Engineer: The target is PBS lyase from Methanoculleus, possibly just one domain of it: MPTIDEIDTMRDARDVDGLIRALADPDEFVRSQAALSLGTLADPRAEEPLARVKSEDPSASVREAAATAHRWVVGRLREIEATR
The starting antibody Fv is: VH: QVQLQQSGPEVVKPGASVKMSCKASGYTFDDYPMHWVRQKPGQGLDWIGYIFPGDGDTDYDEKFKGKATLTSDTSTSTAYMELSSLRSEDTAVYYCARLDFNLAFFQTFAYWGQGTLVTVSS VL: DIVMTQSPDSLAVSLGERVTMNCKSSQSLYYSYYSSSPLAWYQQKPGQSPKLLIYWASTRASGVPDRFSGSGSGTDFTLTISSVQAEDVAVYYCQQQYSSYTFGGGTKLEIK

Backbone model:
Amino acid sequence: MPTIDEIDTMRDARDVDGLIRALADPDEFVRSQAALSLGTLADPRAEEPLARVKSEDPSASVREAAATAHRWVVGRLREIEATR
Amino acid sequence: QVQLQQSGPEVVKPGASVKMSCKASGYTFDDYPMHWVRQKPGQGLDWIGYIFPGDGDTDYDEKFKGKATLTSDTSTSTAYMELSSLRSEDTAVYYCARLDFNLAFFQTFAYWGQGTLVTVSS
Amino acid sequence: DIVMTQSPDSLAVSLGERVTMNCKSSQSLYYSYYSSSPLAWYQQKPGQSPKLLIYWASTRASGVPDRFSGSGSGTDFTLTISSVQAEDVAVYYCQQQYSSYTFGGGTKLEIK
């Protein structure tokens, strides 16, 4: 199970798949920090996992983090599309 | 600079409803949830809930479900809270607040409105 | 739900004294081999809204004087004011950032 420092390391290394796996961590703080980290990376692979966590996570703070991160990812995808 | 400007004080009778506002400036209103916090006289801080502006998604602490209703108007960058079926124990200052995502990995409330005093008296 | 308990409820000290106040969580907030936890401290001066002082248990927010320090991890946390000033009269709240945005009951600081 990743710790908070491992989440920071994954984000700095752009380990999107590792952060997506951390969205399923039993520790709700790990899940929320993984969600926010995915949001800052804004990789398209995170859109579906973040949308799922936003609607299904039992923790209010995790749902909020995932919804915020999801909006950042979607906003970045729209920005890329607009520059074509 | 992030600023949250709340509506003025309200004095109401038991059983009434009140709707207060929180106007945001200095950031993109739609990109961040707006939180609400209650403080009863001489007491601590109780988290009420949040709203995501634009799509209107909300989440509430259990004790405020049915009491508080959160809405927003993205065209005016304004969040609203309506409190229903007011009782004397609902007398409090109500704050809007926003997280600072520069401190994001800790989800801290860095930005607060000045508060709206609601007084419920017969 | 995580319960945050602050002590003492109030204290009164002389200018320049060192003050400590405590915050205890009902569950451990510690998740790594590092000695840090998702815990914030807020200052609320009379008639004002709360202001962030400390986050991540010990990191001072921008513009917060060096006399304020936070410490602790897991379940037990301390806010220390090394030399109390007149402008430090306030209620101090801790807040866990682990789930559901839970605040402590506050510690009121007064000057004798």
């Amino acid at each position: 199970m990743p710790t908070i420092d491992e989440i920071d390391t994954m984000r700095d290394a752009r380990d999107v798949d590792g952060l997506i796996r951390a969205l399923a961590d039993p520790d709700e703080f790990v899940r929320s920090q993984a969600a926010l980290s995915l949001g800052t990376l804004a990789d398209p692979r995170a859109e579906e996992p973040l949308a799922r966590v936003k609607s299904e996570d039992p923790s209010a703070s995790v749902r909020e983090a995932a919804a915020t991160a999801h909006r950042w990812v979607v906003g970045r995808l729209r920005e890329i599309e607009a520059t074509r | 600079q992030v600023q949250l400007q709340q509506s003025g004080p309200e004095v109401v009778k038991p059983g009434a409803s009140v709707k207060m506002s929180c106007k945001a400036s200095g950031y993109t209103f739609d990109d961040y949830p707006m939180h609400w916090v209650r403080q009863k006289p001489g007491q601590g801080l109780d988290w009420i809930g949040y709203i995501f502006p634009g799509d209107g998604d909300t989440d509430y602490d259990e004790k405020f479900k049915g009491k508080a209703t959160l809405t927003s108007d993205t065209s005016t960058s304004t969040a609203y809270m309506e409190l229903s079926s007011l009782r004397s124990e609902d007398t409090a200052v109500y704050y809007c607040a926003r997280l600072d995502f520069n401190l994001a990995f800790f989800q801290t409330f860095a930005y607060w409105g000045q508060g709206t005093l609601v007084t419920v008296s017969s | 739900d995580i319960v945050m308990t602050q002590s003492p409820d109030s204290l009164a000290v002389s200018l320049g004294e060192r003050v400590t106040m405590n915050c205890k969580s009902s569950q451990s907030l510690y998740y790594s081999y590092y000695s840090s936890s998702p815990l914030a401290w807020y200052q609320q001066k009379p008639g004002q809204s709360p202001k962030l002082l400390i986050y991540w248990a010990s990191t001072r927010a921008s513009g917060v004087p060096d006399r304020f320090s936070g410490s602790g991890s897991g379940t037990d946390f301390t806010l220390t004011i090394s030399s109390v000033q007149a402008e430090d009269v306030a209620v101090y709240y801790c807040q866990q950032q682990y789930s559901s945005y839970t605040f402590g009951g506050g510690t009121k600081l007064e000057i004798k």

Analyst: Every structure and every change in binding here is a computed prediction, unconfirmed by measurement.

Engineer: Numbering each chain sequentially, would heavy-chain F to R at position 52, with D to L at position 55, hurt binding?

Analyst: Yes, it's predicted to hurt. Heavy-chain F52 lies against the target's E64, A67, T68 and R71, while D55 forms a salt bridge with R71. The mutations remove that negative partner and put a positive charge near R71, which may repel it. The variant has no reliable modelled placement, so the cause stays uncertain.

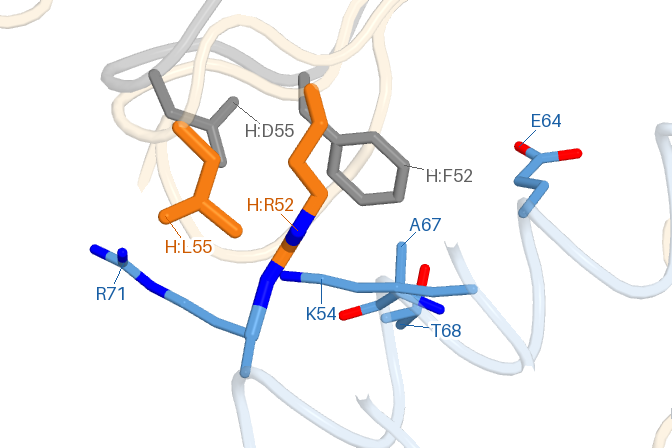
Heavy-chain F to R at position 52 and D to L at position 55 near target K54, E64, T68 and R71, with old side chains gray, new ones orange and target residues blue. Only one of the repeated predictions is pictured each time, with dashes for its possible hydrogen bonds; the text goes by what most predictions agree on, which may be fewer bonds.

Engineer: Might light-chain Y to W at position 101 be expected to bind more poorly?

Analyst: No, predicted binding is similar. The tyrosine touches target S61 and hydrogen-bonds to E64; tryptophan touches both without that bond. Heavy-chain H35 also loses its hydrogen bond to E64, but the heavy-chain P53 backbone gains one to target R71, and D57 pairs with target K54. These shifts may cancel. The starting design stays.

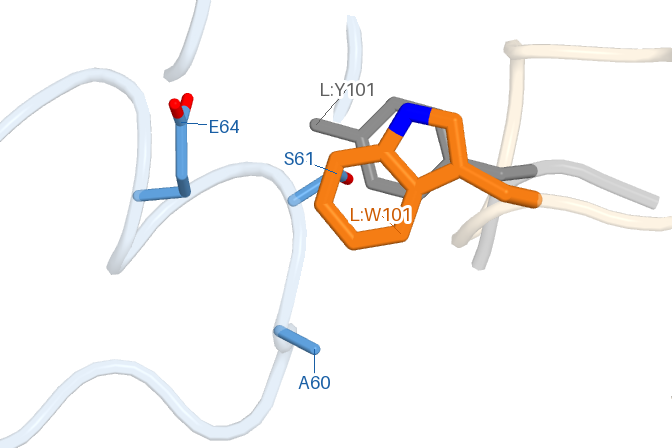
Light-chain Y to W at position 101, with target A60, S61 and E64.

Engineer: What's the outcome of heavy-chain F to Y at position 52 plus F to M at position 106?

Analyst: A predicted reduction. Tyrosine adds a hydroxyl to the ring resting on the target helix, and methionine replaces a ring that only grazes target Q33. Both look mild, yet no dependable bound structure emerges, and the contacts don't explain why.

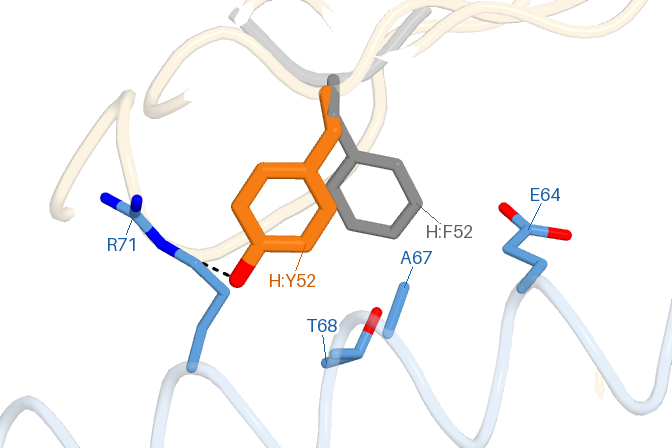
Heavy-chain F to Y at position 52, with target E64, A67, T68 and R71.

Engineer: What happens to binding with heavy-chain Y to N at position 50 and light-chain S to P at position 99?

Analyst: It likely goes down. Heavy-chain Y50 rests on target E64 and hydrogen-bonds to its backbone, while light-chain S99 hydrogen-bonds to target E28. Asparagine is shorter, and proline has no hydrogen to donate, so either could break a contact. The variant's placement is too uncertain to tell.

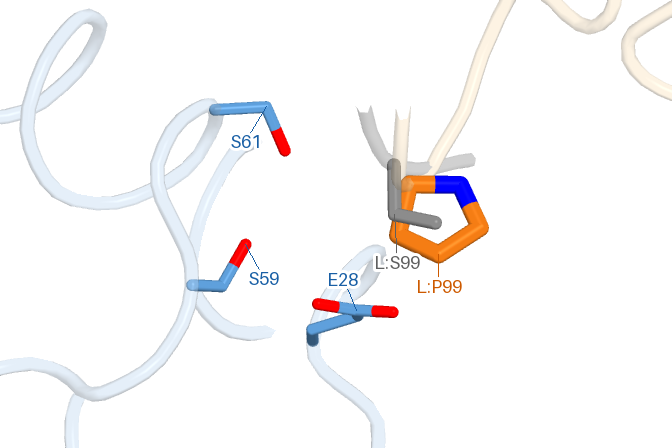
Light-chain S to P at position 99, with target E28, S59 and S61.

Engineer: Tell me plainly whether heavy-chain Y to H at position 32 helps or harms.

Analyst: Neither, in the prediction. This CDR-H1 tyrosine only brushes target W72, and histidine makes no lasting contact, so there seems little to lose. The backbone of heavy-chain D30 picks up a hydrogen bond to target R71, with no clear net benefit.

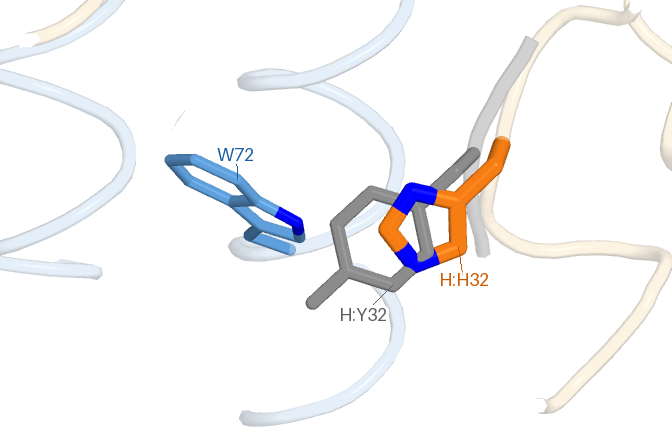
Heavy-chain Y to H at position 32, with target W72.

Engineer: With heavy-chain F to W at position 52 and D to L at position 59, is the variant stronger than the best design so far?

Analyst: No, it's predicted to be weaker, with no trustworthy bound structure. Tryptophan may crowd the helix where F52 sits, and leucine cannot replace the salt bridge from D59 to target R63. Either could be responsible. We still have the starting design.

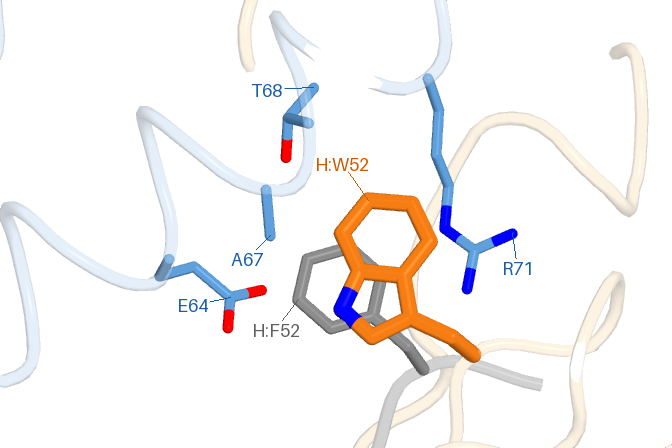
Heavy-chain F to W at position 52, with target E64, A67, T68 and R71.

Engineer: Would heavy-chain Q to G at position 107 hurt how the antibody sticks?

Analyst: No, likely no real effect. This CDR-H3 glutamine skims target S32, Q33, L36 and A65, and glycine has no side chain to reach them. Those light contacts apparently contribute little here, and the glutamine stays.

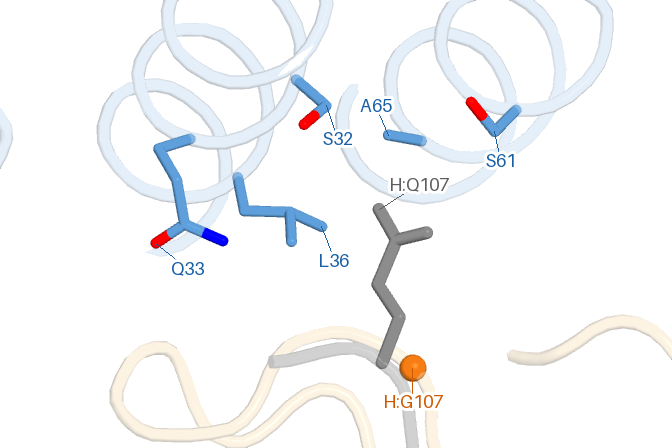
Heavy-chain Q to G at position 107, with target S32, Q33, L36 and A65.

Engineer: Might light-chain P to L at position 38 weaken binding?

Analyst: No, it's expected to be similar. Proline and leucine both offer nonpolar surface to the ring of target F29. Light-chain Y31 and Y33 gain hydrogen bonds to target D8 and D12, but without a clear advantage, so proline remains.

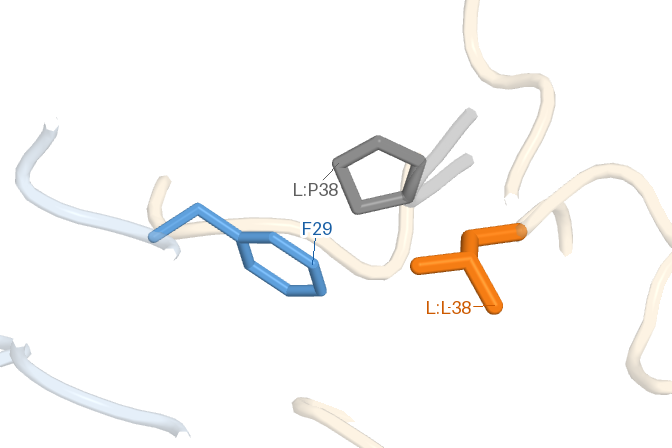
Light-chain P to L at position 38, with target F29.

Engineer: What comes of heavy-chain N to D at position 102 together with F to A at position 106?

Analyst: A predicted improvement, making this the best design so far. Neither new CDR-H3 residue holds a steady target contact, and of the old ones only F106 even grazes it, at Q33. The contacts don't explain the gain. Changed charge or reduced bulk might settle the loop, but neither mutation can be credited alone.

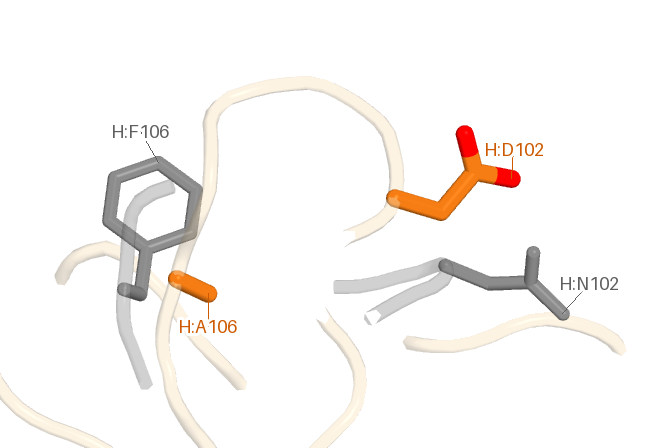
Heavy-chain N to D at position 102 and F to A at position 106, with no target residue close enough to draw.

Engineer: What happens with heavy-chain F to Q at position 52?

Analyst: Binding likely stays put. The ring's packing against target A67, T68 and R71 gives way to a glutamine hydrogen bond with T68, and light-chain Y34 comes to rest on target D5. So a ring seems optional here, perhaps because a polar contact can compensate. We keep F52.

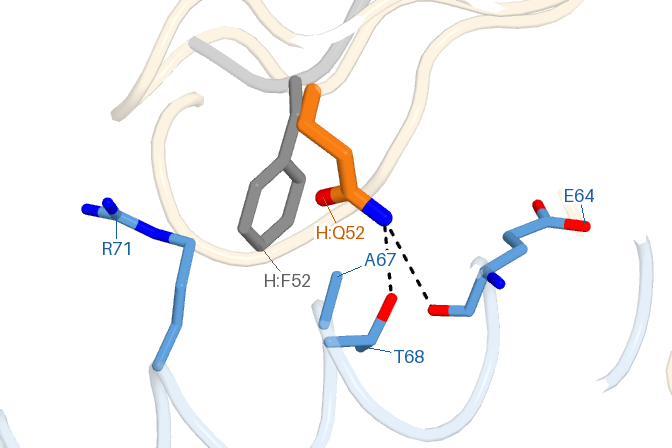
Heavy-chain F to Q at position 52, with target A67, T68 and R71.

Engineer: Does light-chain P to V at position 38 help or harm?

Analyst: It harms predicted binding. Proline sits against target F29, while the valine variant cannot be placed reliably. Leucine was tolerated in the starting design, so losing proline probably isn't the whole reason. Valine branches right beside the backbone, which may suit this spot in CDR-L1 poorly.

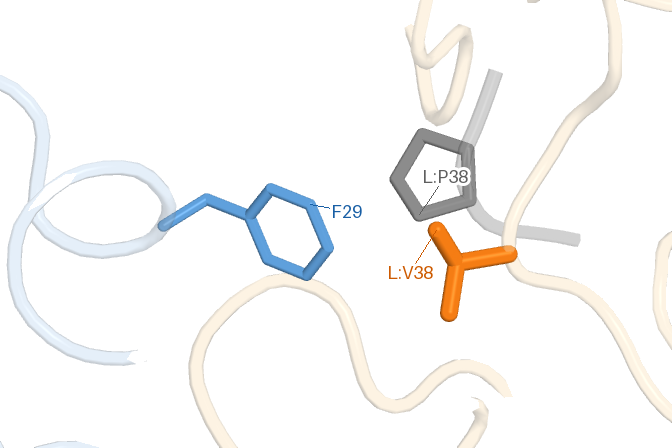
Light-chain P to V at position 38, with target F29.

Engineer: Is light-chain Q to N at position 97 stronger than the best design so far?

Analyst: Yes, it's predicted to be stronger, and we carry it forward. Both amides make only glancing contact with target F29, and light-chain Y31 stops leaning on target D27. That doesn't account for the gain, though the shorter side chain might fit better within CDR-L3.

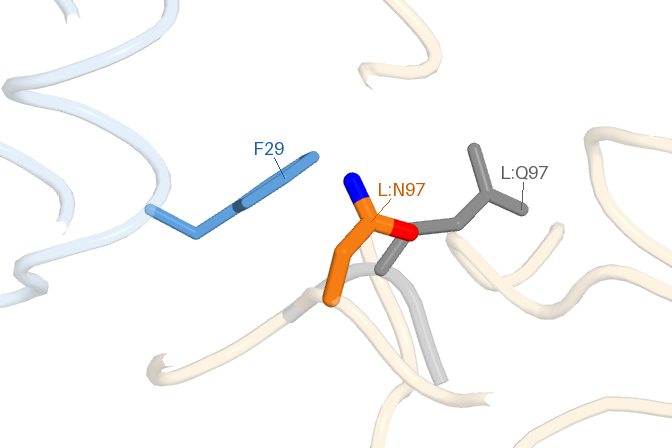
Light-chain Q to N at position 97, with target F29.

Engineer: Would light-chain Y to L at position 98 hurt?

Analyst: Yes, it's predicted to hurt. Tyrosine both lies against target F29 and hydrogen-bonds to target D27, whereas leucine keeps only the nonpolar contact. Light-chain Y31 returns to D27, but heavy-chain F105 loses touch with target S37. The missing hydrogen bond is a plausible cause, and Y98 stays.

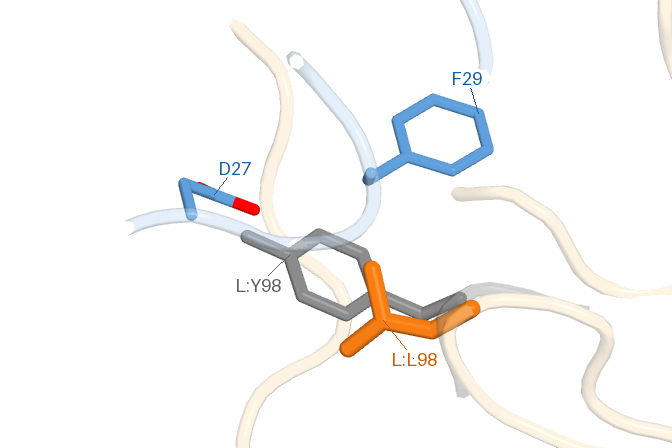
Light-chain Y to L at position 98, with target D27 and F29.

Engineer: Might heavy-chain L to R at position 99 bind more poorly?

Analyst: No, it's expected to bind better, and becomes the best design so far. Leucine hardly reaches target E64, while the longer, positive arginine forms a salt bridge with it, probably driving the gain. Heavy-chain F101 also settles against E64, and light-chain Y101 against target S61. Light-chain S99 trades its hydrogen bond to target E28 for simple contact.

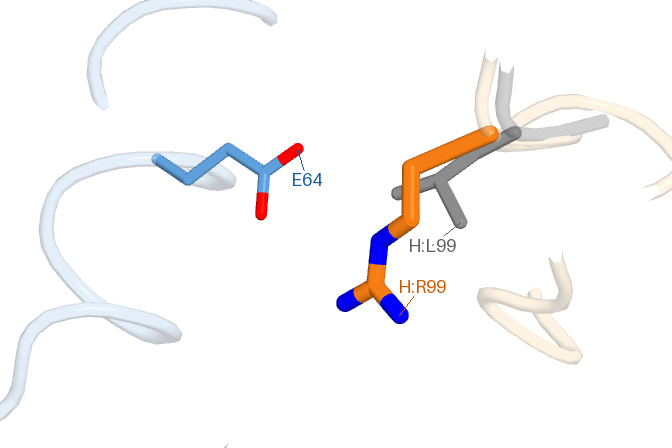
Heavy-chain L to R at position 99, with target E64.

Engineer: What's the outcome of heavy-chain P to G at position 33 with light-chain Y to W at position 101?

Analyst: A large predicted improvement, and both are kept. Glycine gives up most of proline's contact with target E64. Tryptophan stays on target S61 but drops tyrosine's packing and hydrogen bond with E64, and light-chain S99 packs less against target E28. Meanwhile, the heavy-chain D31 backbone hydrogen-bonds to target T68, and Y32 lies against T68 and hydrogen-bonds to target W72.

Glycine may free CDR-H1 to approach the helix. Tryptophan alone made little difference earlier, but that was before heavy-chain R99 and the other retained mutations, so the credit can't be divided.

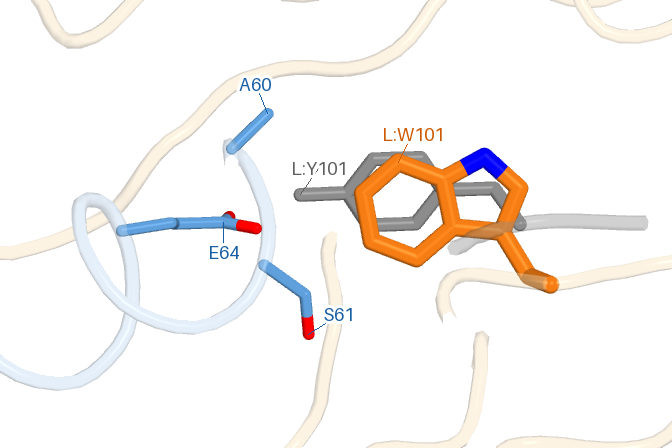
Light-chain Y to W at position 101, with target A60, S61 and E64.

Engineer: Which design is best overall?

Analyst: That last one, with a confidently modelled interface and far better predicted binding than the start. It carries heavy-chain G33, R99, D102 and A106, and light-chain N97 and W101: VH: QVQLQQSGPEVVKPGASVKMSCKASGYTFDDYGMHWVRQKPGQGLDWIGYIFPGDGDTDYDEKFKGKATLTSDTSTSTAYMELSSLRSEDTAVYYCARRDFDLAFAQTFAYWGQGTLVTVSS VL: DIVMTQSPDSLAVSLGERVTMNCKSSQSLYYSYYSSSPLAWYQQKPGQSPKLLIYWASTRASGVPDRFSGSGSGTDFTLTISSVQAEDVAVYYCQQNYSSWTFGGGTKLEIK

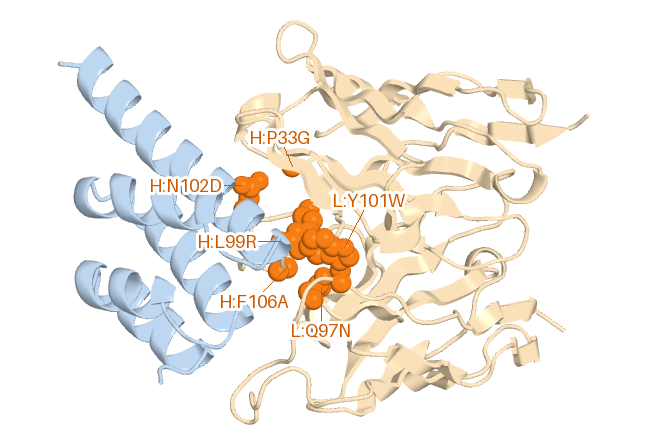
The whole final complex, with the target pale blue, the binder pale orange and the mutated side chains as orange spheres.

Engineer: So what does this target want from a binder?

Analyst: The predictions favor a positive partner for target E64, supplied by heavy-chain R99 and surrounded by H35, Y50 and F101. The target's basic residues are met by heavy-chain aspartates: D31 pairs with R71, D55 with K54, and D57 with R63.

Heavy-chain aromatics cover the helices, with Y32 and F101 on target T68 and W72, and F105 on R11, L36, S37 and T40. Heavy-chain position 52 accepts phenylalanine or glutamine. Target F29 is covered by light-chain P38, W56 and Y98, whose hydroxyl can also bond to target D27. The predictions also favor glycine at heavy-chain 33 together with tryptophan at light-chain 101, asparagine at light-chain 97, and the heavy-chain D102 and A106 pair.

Avoid valine at light-chain 38 and leucine at light-chain 98. Be wary of replacing the CDR-H2 aspartates with leucine, or of changing heavy-chain Y50 and light-chain S99, although those predicted losses all come from paired mutations.